Side-chain substitutions in a minibinder against a CENP-V/GFA domain protein

The target was a CENP-V/GFA domain-containing protein from Hyphomonadaceae, and the sequence used may be one domain of it. The site combined a helix near the C-terminus with several strands and their neighboring loops. The binder was a helical miniprotein of 79 residues. Every structure and binding effect described here came from computer prediction, with nothing measured.

Target sequence: MADSVHGQCLCGSVAFELSNKIQHVDACHCKMCQHWAGGAFIGVSATDADITFKADSTLTWYNSSAWARRGFCSKCGSSLFYKLINKTDYWAISSGALTLPEGIEMEKEIFVDEKPGYYAFAGDHPRLTREETMAMIKASVEGQS

Starting binder: GHGHLTEEEKEQAKEYMELIQEAEKKIDKYQKKIEEGEEDSEENKKLKKKLRKVKKAMGLIRGFDPDLLKRYKELLKNQ

A model of the two together, with the target as the first chain:
Amino acid sequence: MADSVHGQCLCGSVAFELSNKIQHVDACHCKMCQHWAGGAFIGVSATDADITFKADSTLTWYNSSAWARRGFCSKCGSSLFYKLINKTDYWAISSGALTLPEGIEMEKEIFVDEKPGYYAFAGDHPRLTREETMAMIKASVEGQS
Amino acid sequence: GHGHLTEEEKEQAKEYMELIQEAEKKIDKYQKKIEEGEEDSEENKKLKKKLRKVKKAMGLIRGFDPDLLKRYKELLKNQ
Repeated sequence: MADSVHGQCLCGSVAFELSNKIQHVDACHCKMCQHWAGGAFIGVSATDADITFKADSTLTWYNSSAWARRGFCSKCGSSLFYKLINKTDYWAISSGALTLPEGIEMEKEIFVDEKPGYYAFAGDHPRLTREETMAMIKASVEGQS
Repeated sequence: GHGHLTEEEKEQAKEYMELIQEAEKKIDKYQKKIEEGEEDSEENKKLKKKLRKVKKAMGLIRGFDPDLLKRYKELLKNQ
């Protein structure tokens, strides 16, 4: 029955729907995500086909690297999106911007060796260091069967 | 020295660039095969799965230091 999920920035000037089935979130503790989000960036994965904008007049992009940009609302400042800008059609969408159903669980934490010591997340999900995260990416790209 | 990449940082930046390039090649390859094949075939369903896995895995790259990659690209221009 959860065919789509509503998302918006704090003020509502950026509003969208996600059509993919959402069961999990992940948390990135890398230093860039901490700098941008004030802590872990906890997000939902999506592709271009999954997201439909209802309103985007204040949606603003910062090109954070040669391969990625970060989207935010220029009116209220909400950090909303991490998006790969190459042919890798990938979005990470702030879980805090979404009206999520109950039962959503943490799938994994990444870059945990960059996490500051003053917080920790509960749960028994995988916690991957930078090296382990890279190994997972490589397995999916270079050695995927 | 300040502003200089260590040998480890140079190797990491090269590794990241190569991984991005390899992923783009695979995405192009899978997209071409999907376009050439029957939309609902079992082969196209498998290709679409592989495509989604590569894209999702590349999303984990968000933990890379963007300044490191930028500096490595600048270093390569001066060779």

Binder helix 1 ran past the target's M134, I137, K138 and V141 toward the loop holding N86 to D89. Helix 2 approached that loop and strand residues such as Y82, while the following turn and helix 3 lay near the target's W67. Each trial was compared with the baseline, the best design up to that point, and all substitutions were in the binder.

Trial 1, G63A, was expected to leave binding about the same. The glycine in helix 2 only grazed the target's C30 and F111, and alanine's methyl group rested against both. Binder L60 lost contact with target M136, however, which may have offset the gain.

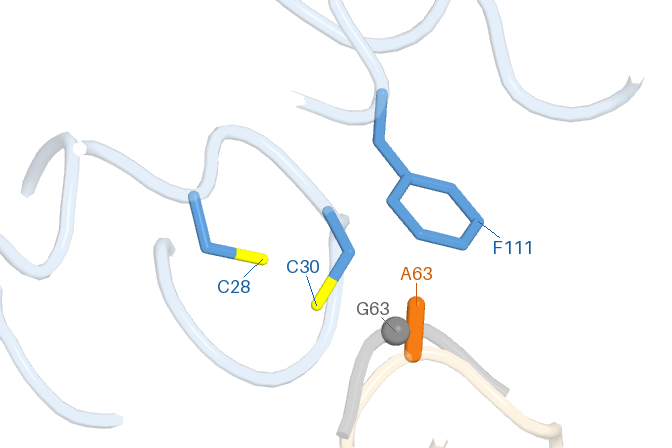
G63A beside target C28, C30 and F111, with the old side chain in gray, the new one in orange and target residues in blue. Each close-up shows one of several predicted models, with close polar atoms joined by dashes; some don't hold up in repeat predictions, and the text doesn't count them.

In trial 2, K26Y+K50Y+L69W made no real difference to predicted binding. Y26 still lay against target V141 but lost the lysine's hydrogen bond to its backbone. Y50, replacing a lysine that hardly reached the target, bonded to that backbone instead. In helix 3, W69 kept the contact with target W67 and added A66. One hydrogen bond seems to have stood in for another.

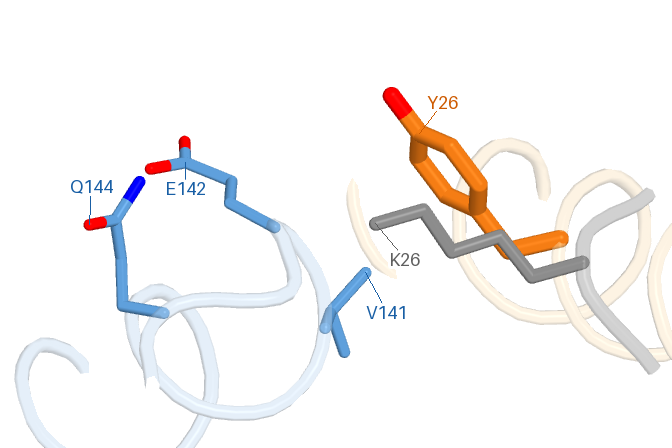
K26Y with target V141, E142 and Q144.

Y16F+L19F+K53N, in trial 3, was expected to bind much like the baseline. Without its hydroxyl, binder residue 16 lost the hydrogen bond to target R130, though the ring touched both M134 and W67. F19 kept leucine's contacts with target I137, K138 and V141 but left M134, and the shorter N53 drew away from target Q144. The target helix apparently had room for an aromatic ring at position 19.

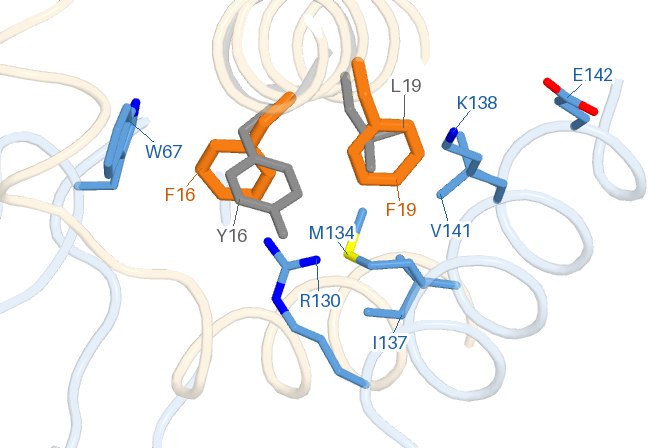
L19F and Y16F among target W67, R130, M134, I137, K138 and V141.

Trial 4 combined Q12A+E15Q+L19V, and the expected strength again held level. Binder residue 12 only brushed target R130 either way. Neutral Q15 gave up the salt bridge to target K138, and the smaller V19 reached M134 and K138 but no longer I137 or V141. Binder Y16 also lost its bond to R130, so neither polar link appeared essential.

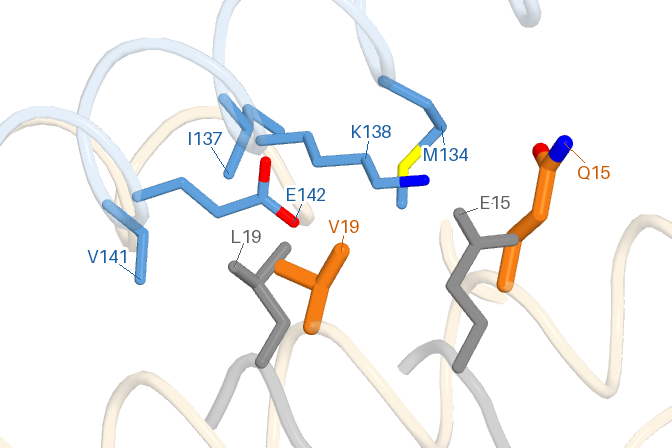
L19V and E15Q facing target M134, I137, K138, V141 and E142.

Predicted binding was similarly unmoved by Y16L+I20L+I27K in trial 5. L16 traded target R130 and M134 for W67, while L20 slipped off W67. K27 stayed against target T88 but left K87. The binder's E24 and D28 lost their links to the same loop, while its R52 formed a salt bridge with target D50. Contacts seem to have been redistributed with little net cost.

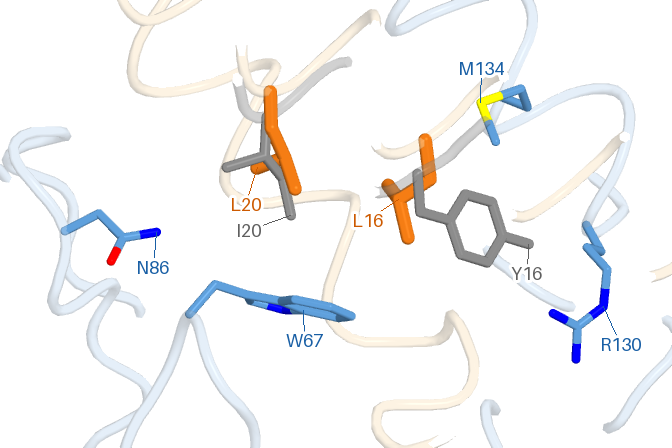
Y16L and I20L near target W67, N86, R130 and M134.

With E24N+V54S+R62W, trial 6 was expected to give a much weaker binder. The variant could not be placed reliably on the target, so only the old contacts offered clues. Binder E24 had hydrogen-bonded to target N86, V54 had touched V141, and R62 had lain against C28 and Y82 while pairing with D26. Replacing that flexible, charged arginine with a rigid ring was a plausible cause, but the other substitutions could have contributed.

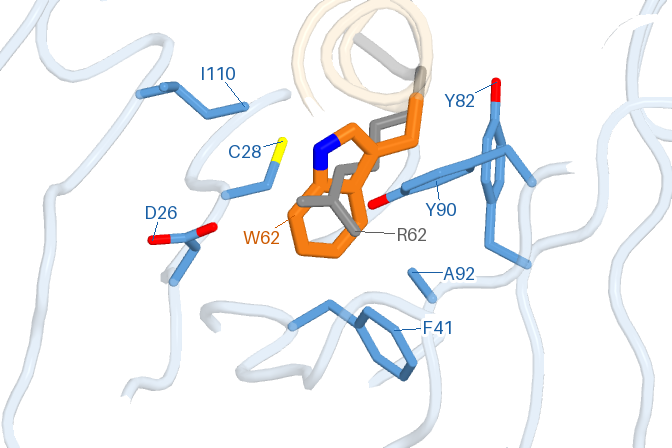
R62W with target D26, C28, F41, Y82, Y90, A92 and I110.

Trial 7 made the single substitution I61L, with no appreciable change in expected binding. The isoleucine in helix 2 touched target W67 and I137, and leucine kept only I137. This suggested that the position could accept a differently shaped nonpolar side chain.

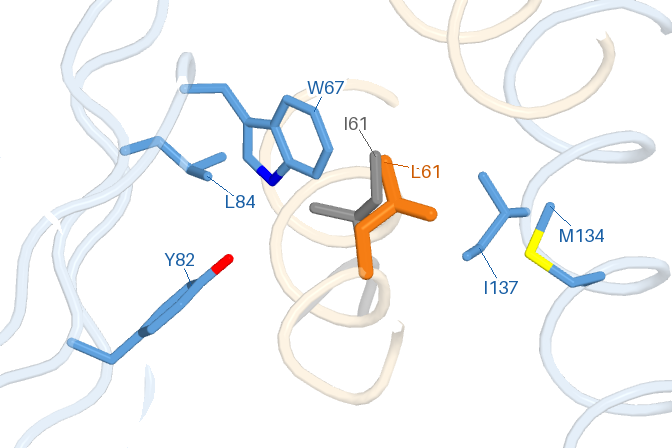
I61L among target W67, Y82, L84, M134 and I137.

G63W, in trial 8, was expected to be neither a stronger nor a weaker binder. Where glycine had made almost no contact, tryptophan met target C33, F41, R70, Y82 and A92, and its backbone hydrogen-bonded to Y82. But the binder shifted, separating its L19 from target I137, its I20 from W67 and its E24 from N86. Accommodating the ring probably cost about as much as it earned.

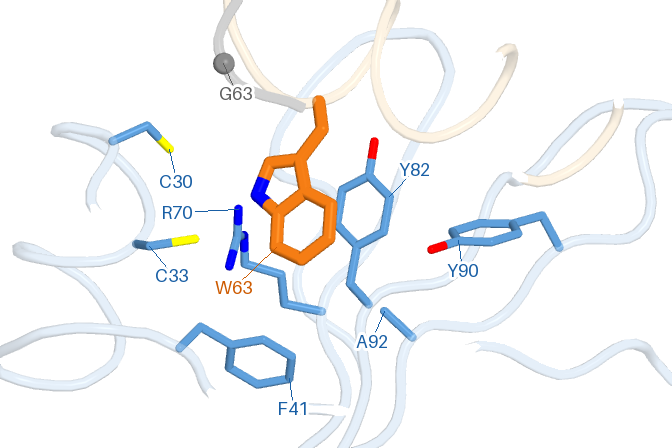
G63W with target C30, C33, F41, R70, Y82, Y90 and A92, the old binder laid onto the new pose.

Trial 9, E24Y+K55E+I61K, produced what was expected to be a far weaker binder. No dependable arrangement of the complex emerged. The substitutions removed the side chains that had hydrogen-bonded to target N86, paired with D89, and touched W67 and I137. Burying a lysine between those last two nonpolar residues would be costly, although this trial could not separate the effects.

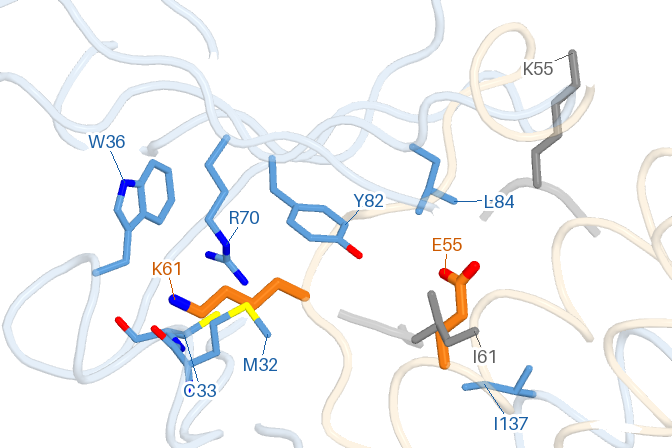
K55E and I61K, the variant laid onto the earlier design's pose, with target M32, C33, W36, R70, Y82, L84 and I137.

For I27Y in trial 10, the prediction was essentially unchanged binding. Tyrosine leaned on target K87 and T88 just as isoleucine had, so its larger ring and hydroxyl found no new partner on that loop.

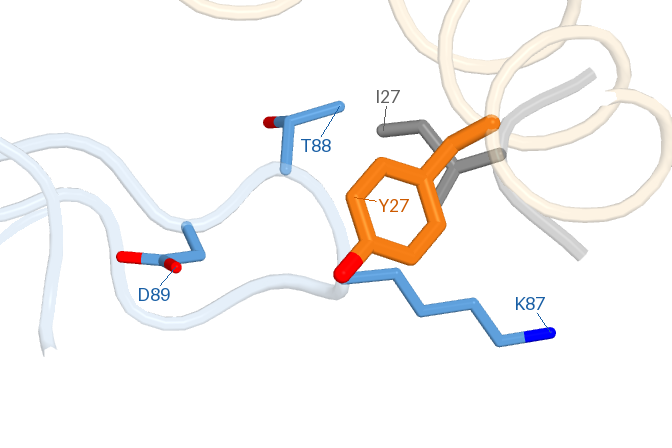
I27Y beside target K87, T88 and D89.

L19D was expected to make a weaker binder in trial 11. Leucine had covered target M134, I137, K138 and V141, and with aspartate the binder's position became uncertain. Since phenylalanine and valine had been tolerated, the likely problem was a charge on a largely greasy surface, even with K138 nearby.

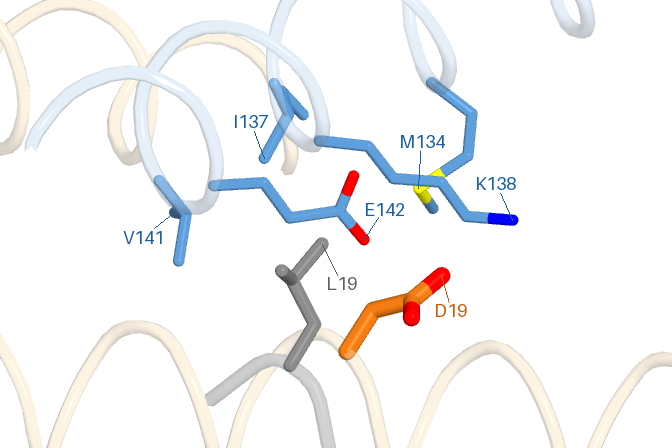
L19D facing target M134, I137, K138, V141 and E142.

The G59F+D65R+L69M variant of trial 12 was also expected to be a weaker binder. Its placement was too uncertain to read new contacts. Binder G59 had sat just off target Y82, L84 and Y90, D65 had no consistent partner, and L69 had touched W67. A phenyl ring may have crowded the space at 59, but neither the charge reversal nor the methionine could be ruled out.

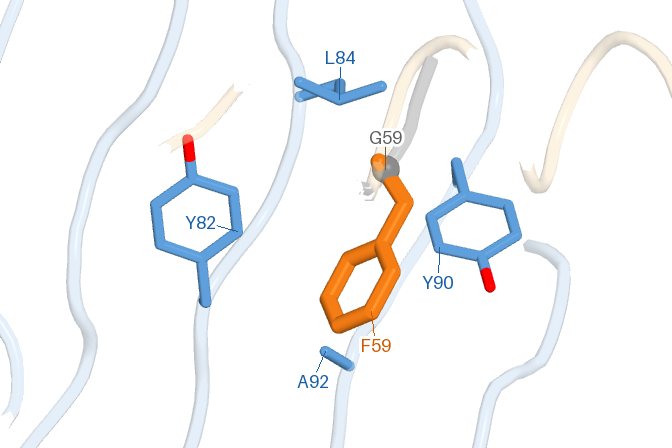
G59F next to target Y82, L84, Y90 and A92.

In trial 13, Q12N+L19K+K53N lowered the expected binding strength. Again no trustworthy complex was obtained. Binder Q12 had been marginal to the interface, and K53N, beside target Q144, had been tolerated in trial 3. That pointed toward L19K, which put a positive charge by target K138 and its nonpolar neighbors, and fitted the idea that position 19 disfavored either charge.

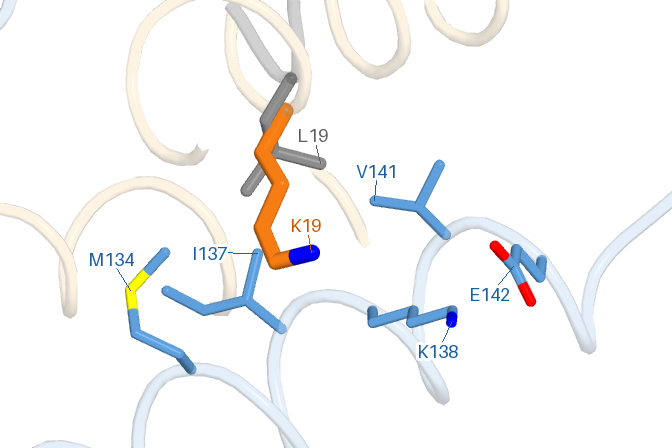
L19K facing target M134, I137, K138, V141 and E142.

Trial 14 tested K55E alone, and it was expected to be a much stronger binder. The lysine in helix 2 had formed a salt bridge with target D89, whereas glutamate lay against T88 and D89 without one. Binder Q31 gained a hydrogen bond to the backbone of target K87, Y30 reached Q144 and R52 reached T47, while E24, I27 and D28 lost contacts with N86 or K87. Resettling along this loop may have helped, but the contacts did not really explain why an acid beside D89 did so well. The result also shifted suspicion in trial 9 toward E24Y and I61K. K55E was carried forward as the new baseline.

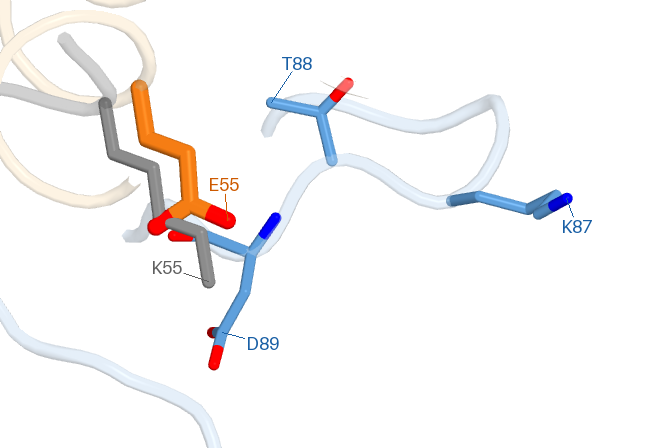
K55E beside target K87, T88 and D89.

Adding K26Y+F64L+D65V in trial 15 gave a design expected to be a much weaker binder. In this baseline, K26 hydrogen-bonded to the backbones of target V141, E142 and Q144, and tyrosine kept only a nonbonded contact with Q144. In the turn after helix 2, L64 touched target M134 in place of phenylalanine's W67, and V65 merely skimmed R130. K26Y had been tolerated in trial 2, though on the earlier baseline and with Y50 supplying a backbone bond. Either the lost bonds or the altered turn could therefore have been responsible.

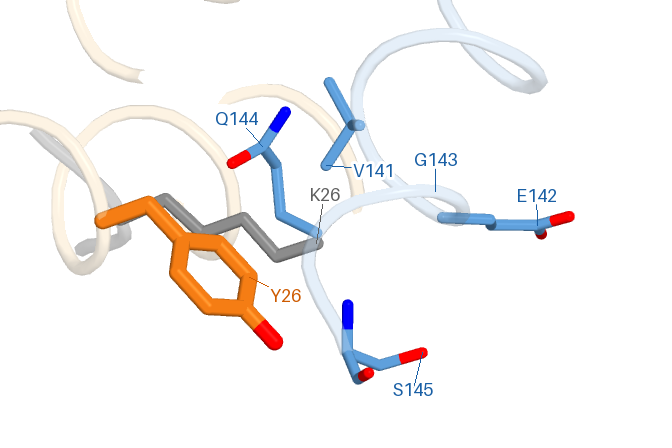
K26Y with target V141, E142, G143, Q144 and S145.

Trial 16 introduced K53R+M58K+I61M, and the result was expected to be a stronger binder. R53 exchanged lysine's contact with target Q144 for a hydrogen bond to the backbone of S140. K58 gave up methionine's contact with target W67 but stayed against L84 and hydrogen-bonded to T88, a setting suited to a long carbon chain with a polar tip. M61 kept target I137 while losing a backbone bond to W67. Binder L60, R62 and F64 also gained contacts with target M136, C33 and M134, respectively. No substitution could be credited separately, and all three joined K55E in the baseline.

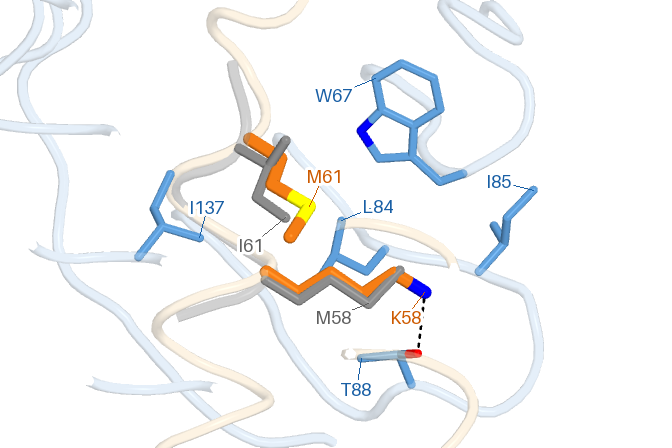
M58K and I61M among target W67, L84, I85, T88 and I137.

Y16M, in trial 17, left the expected strength about where it was. Methionine could not keep the hydrogen bond to target R130 and scarcely reached M134, and binder E15 lost its salt bridge to K138. As in earlier trials, these links appeared dispensable.

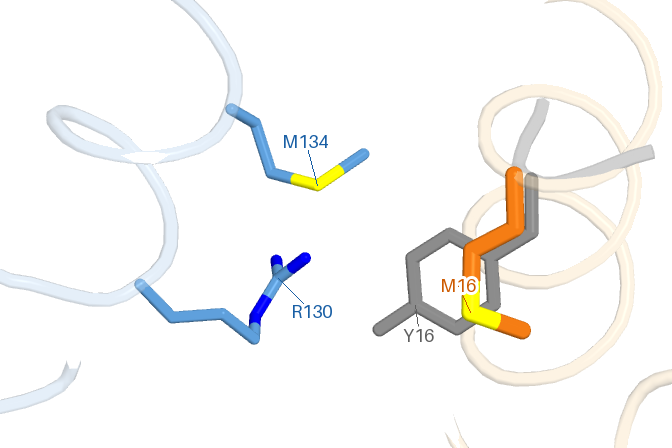
Y16M near target R130 and M134.

Trial 18, I20L, was expected to bind on a par with the baseline. Leucine touched target W67 as isoleucine had, a like-for-like nonpolar exchange, and the E15 salt bridge to target K138 again lapsed without evident cost.

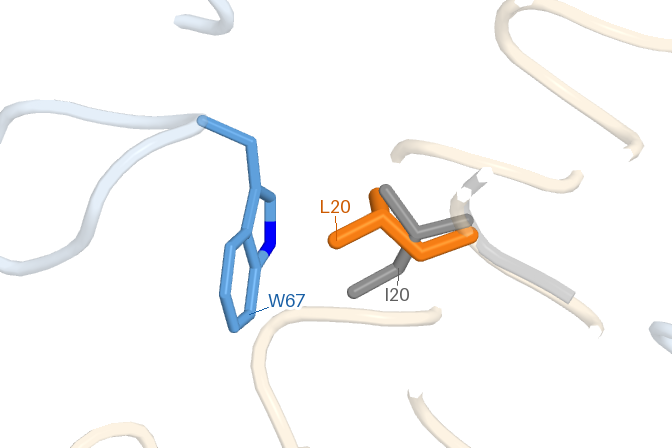
I20L next to target W67.

With E24Q in trial 19, predicted binding stayed roughly even. Glutamate had only grazed target W67 and N86, while glutamine hydrogen-bonded to T88 and the backbone of N86. Bonds to a loop can bring little when they merely replace bonds to water, which may have been the case here.

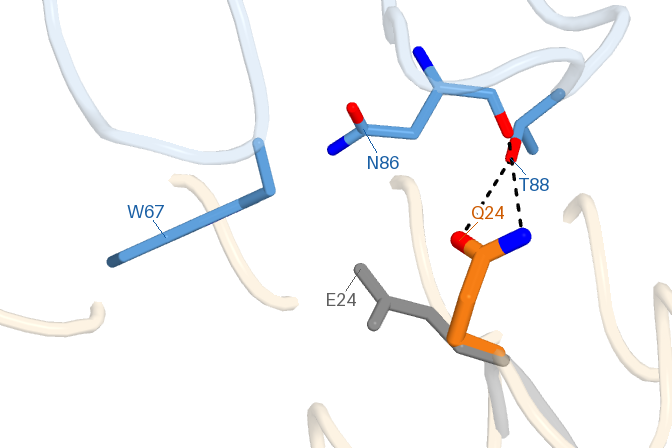
E24Q with target W67, N86 and T88.

The best design overall came from trial 16 and carried K53R+K55E+M58K+I61M. It was expected to be a much stronger binder than the starting design, and its interface was predicted with confidence.

Final binder: GHGHLTEEEKEQAKEYMELIQEAEKKIDKYQKKIEEGEEDSEENKKLKKKLRRVEKAKGLMRGFDPDLLKRYKELLKNQ

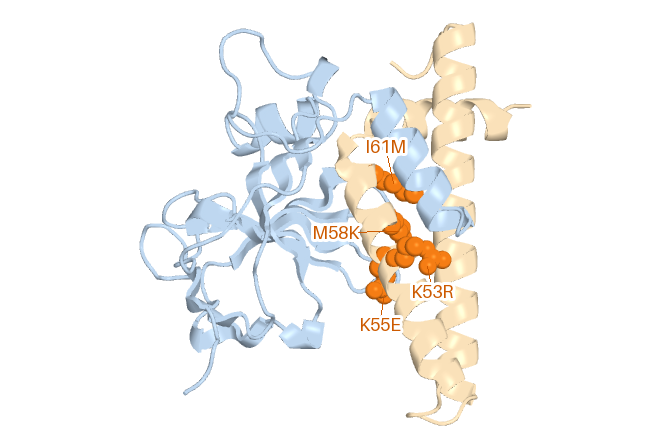
The whole final complex, with the target in pale blue, the binder in pale orange and the side chains that differ from the start as orange spheres.

The predictions favored nonpolar coverage of the target's W67 and its helix face from M134 to V141, supplied by binder L19, I20, A23, L60, M61, F64 and L69. Positions 19 and 61 accepted several hydrophobic shapes, but every variant with a charge at either was predicted to be weaker. Along the target's T88 and D89 loop, glutamate at binder position 55 was the clearest single gain. Lysine at 58 and arginine at 53, bonding to target T88 and the S140 backbone, were favored as a set with methionine at 61.

On less direct evidence, the predictions also favored keeping binder K26 by the end of the target helix, R62 against the strands, glycine at 59, and the F64 and D65 turn. Extra bulk at 27 or 63 brought no predicted benefit, and neither did extra hydrogen bonds at 24. The main things to avoid were charges on the nonpolar patch and, more tentatively, large rings at 59 or 62.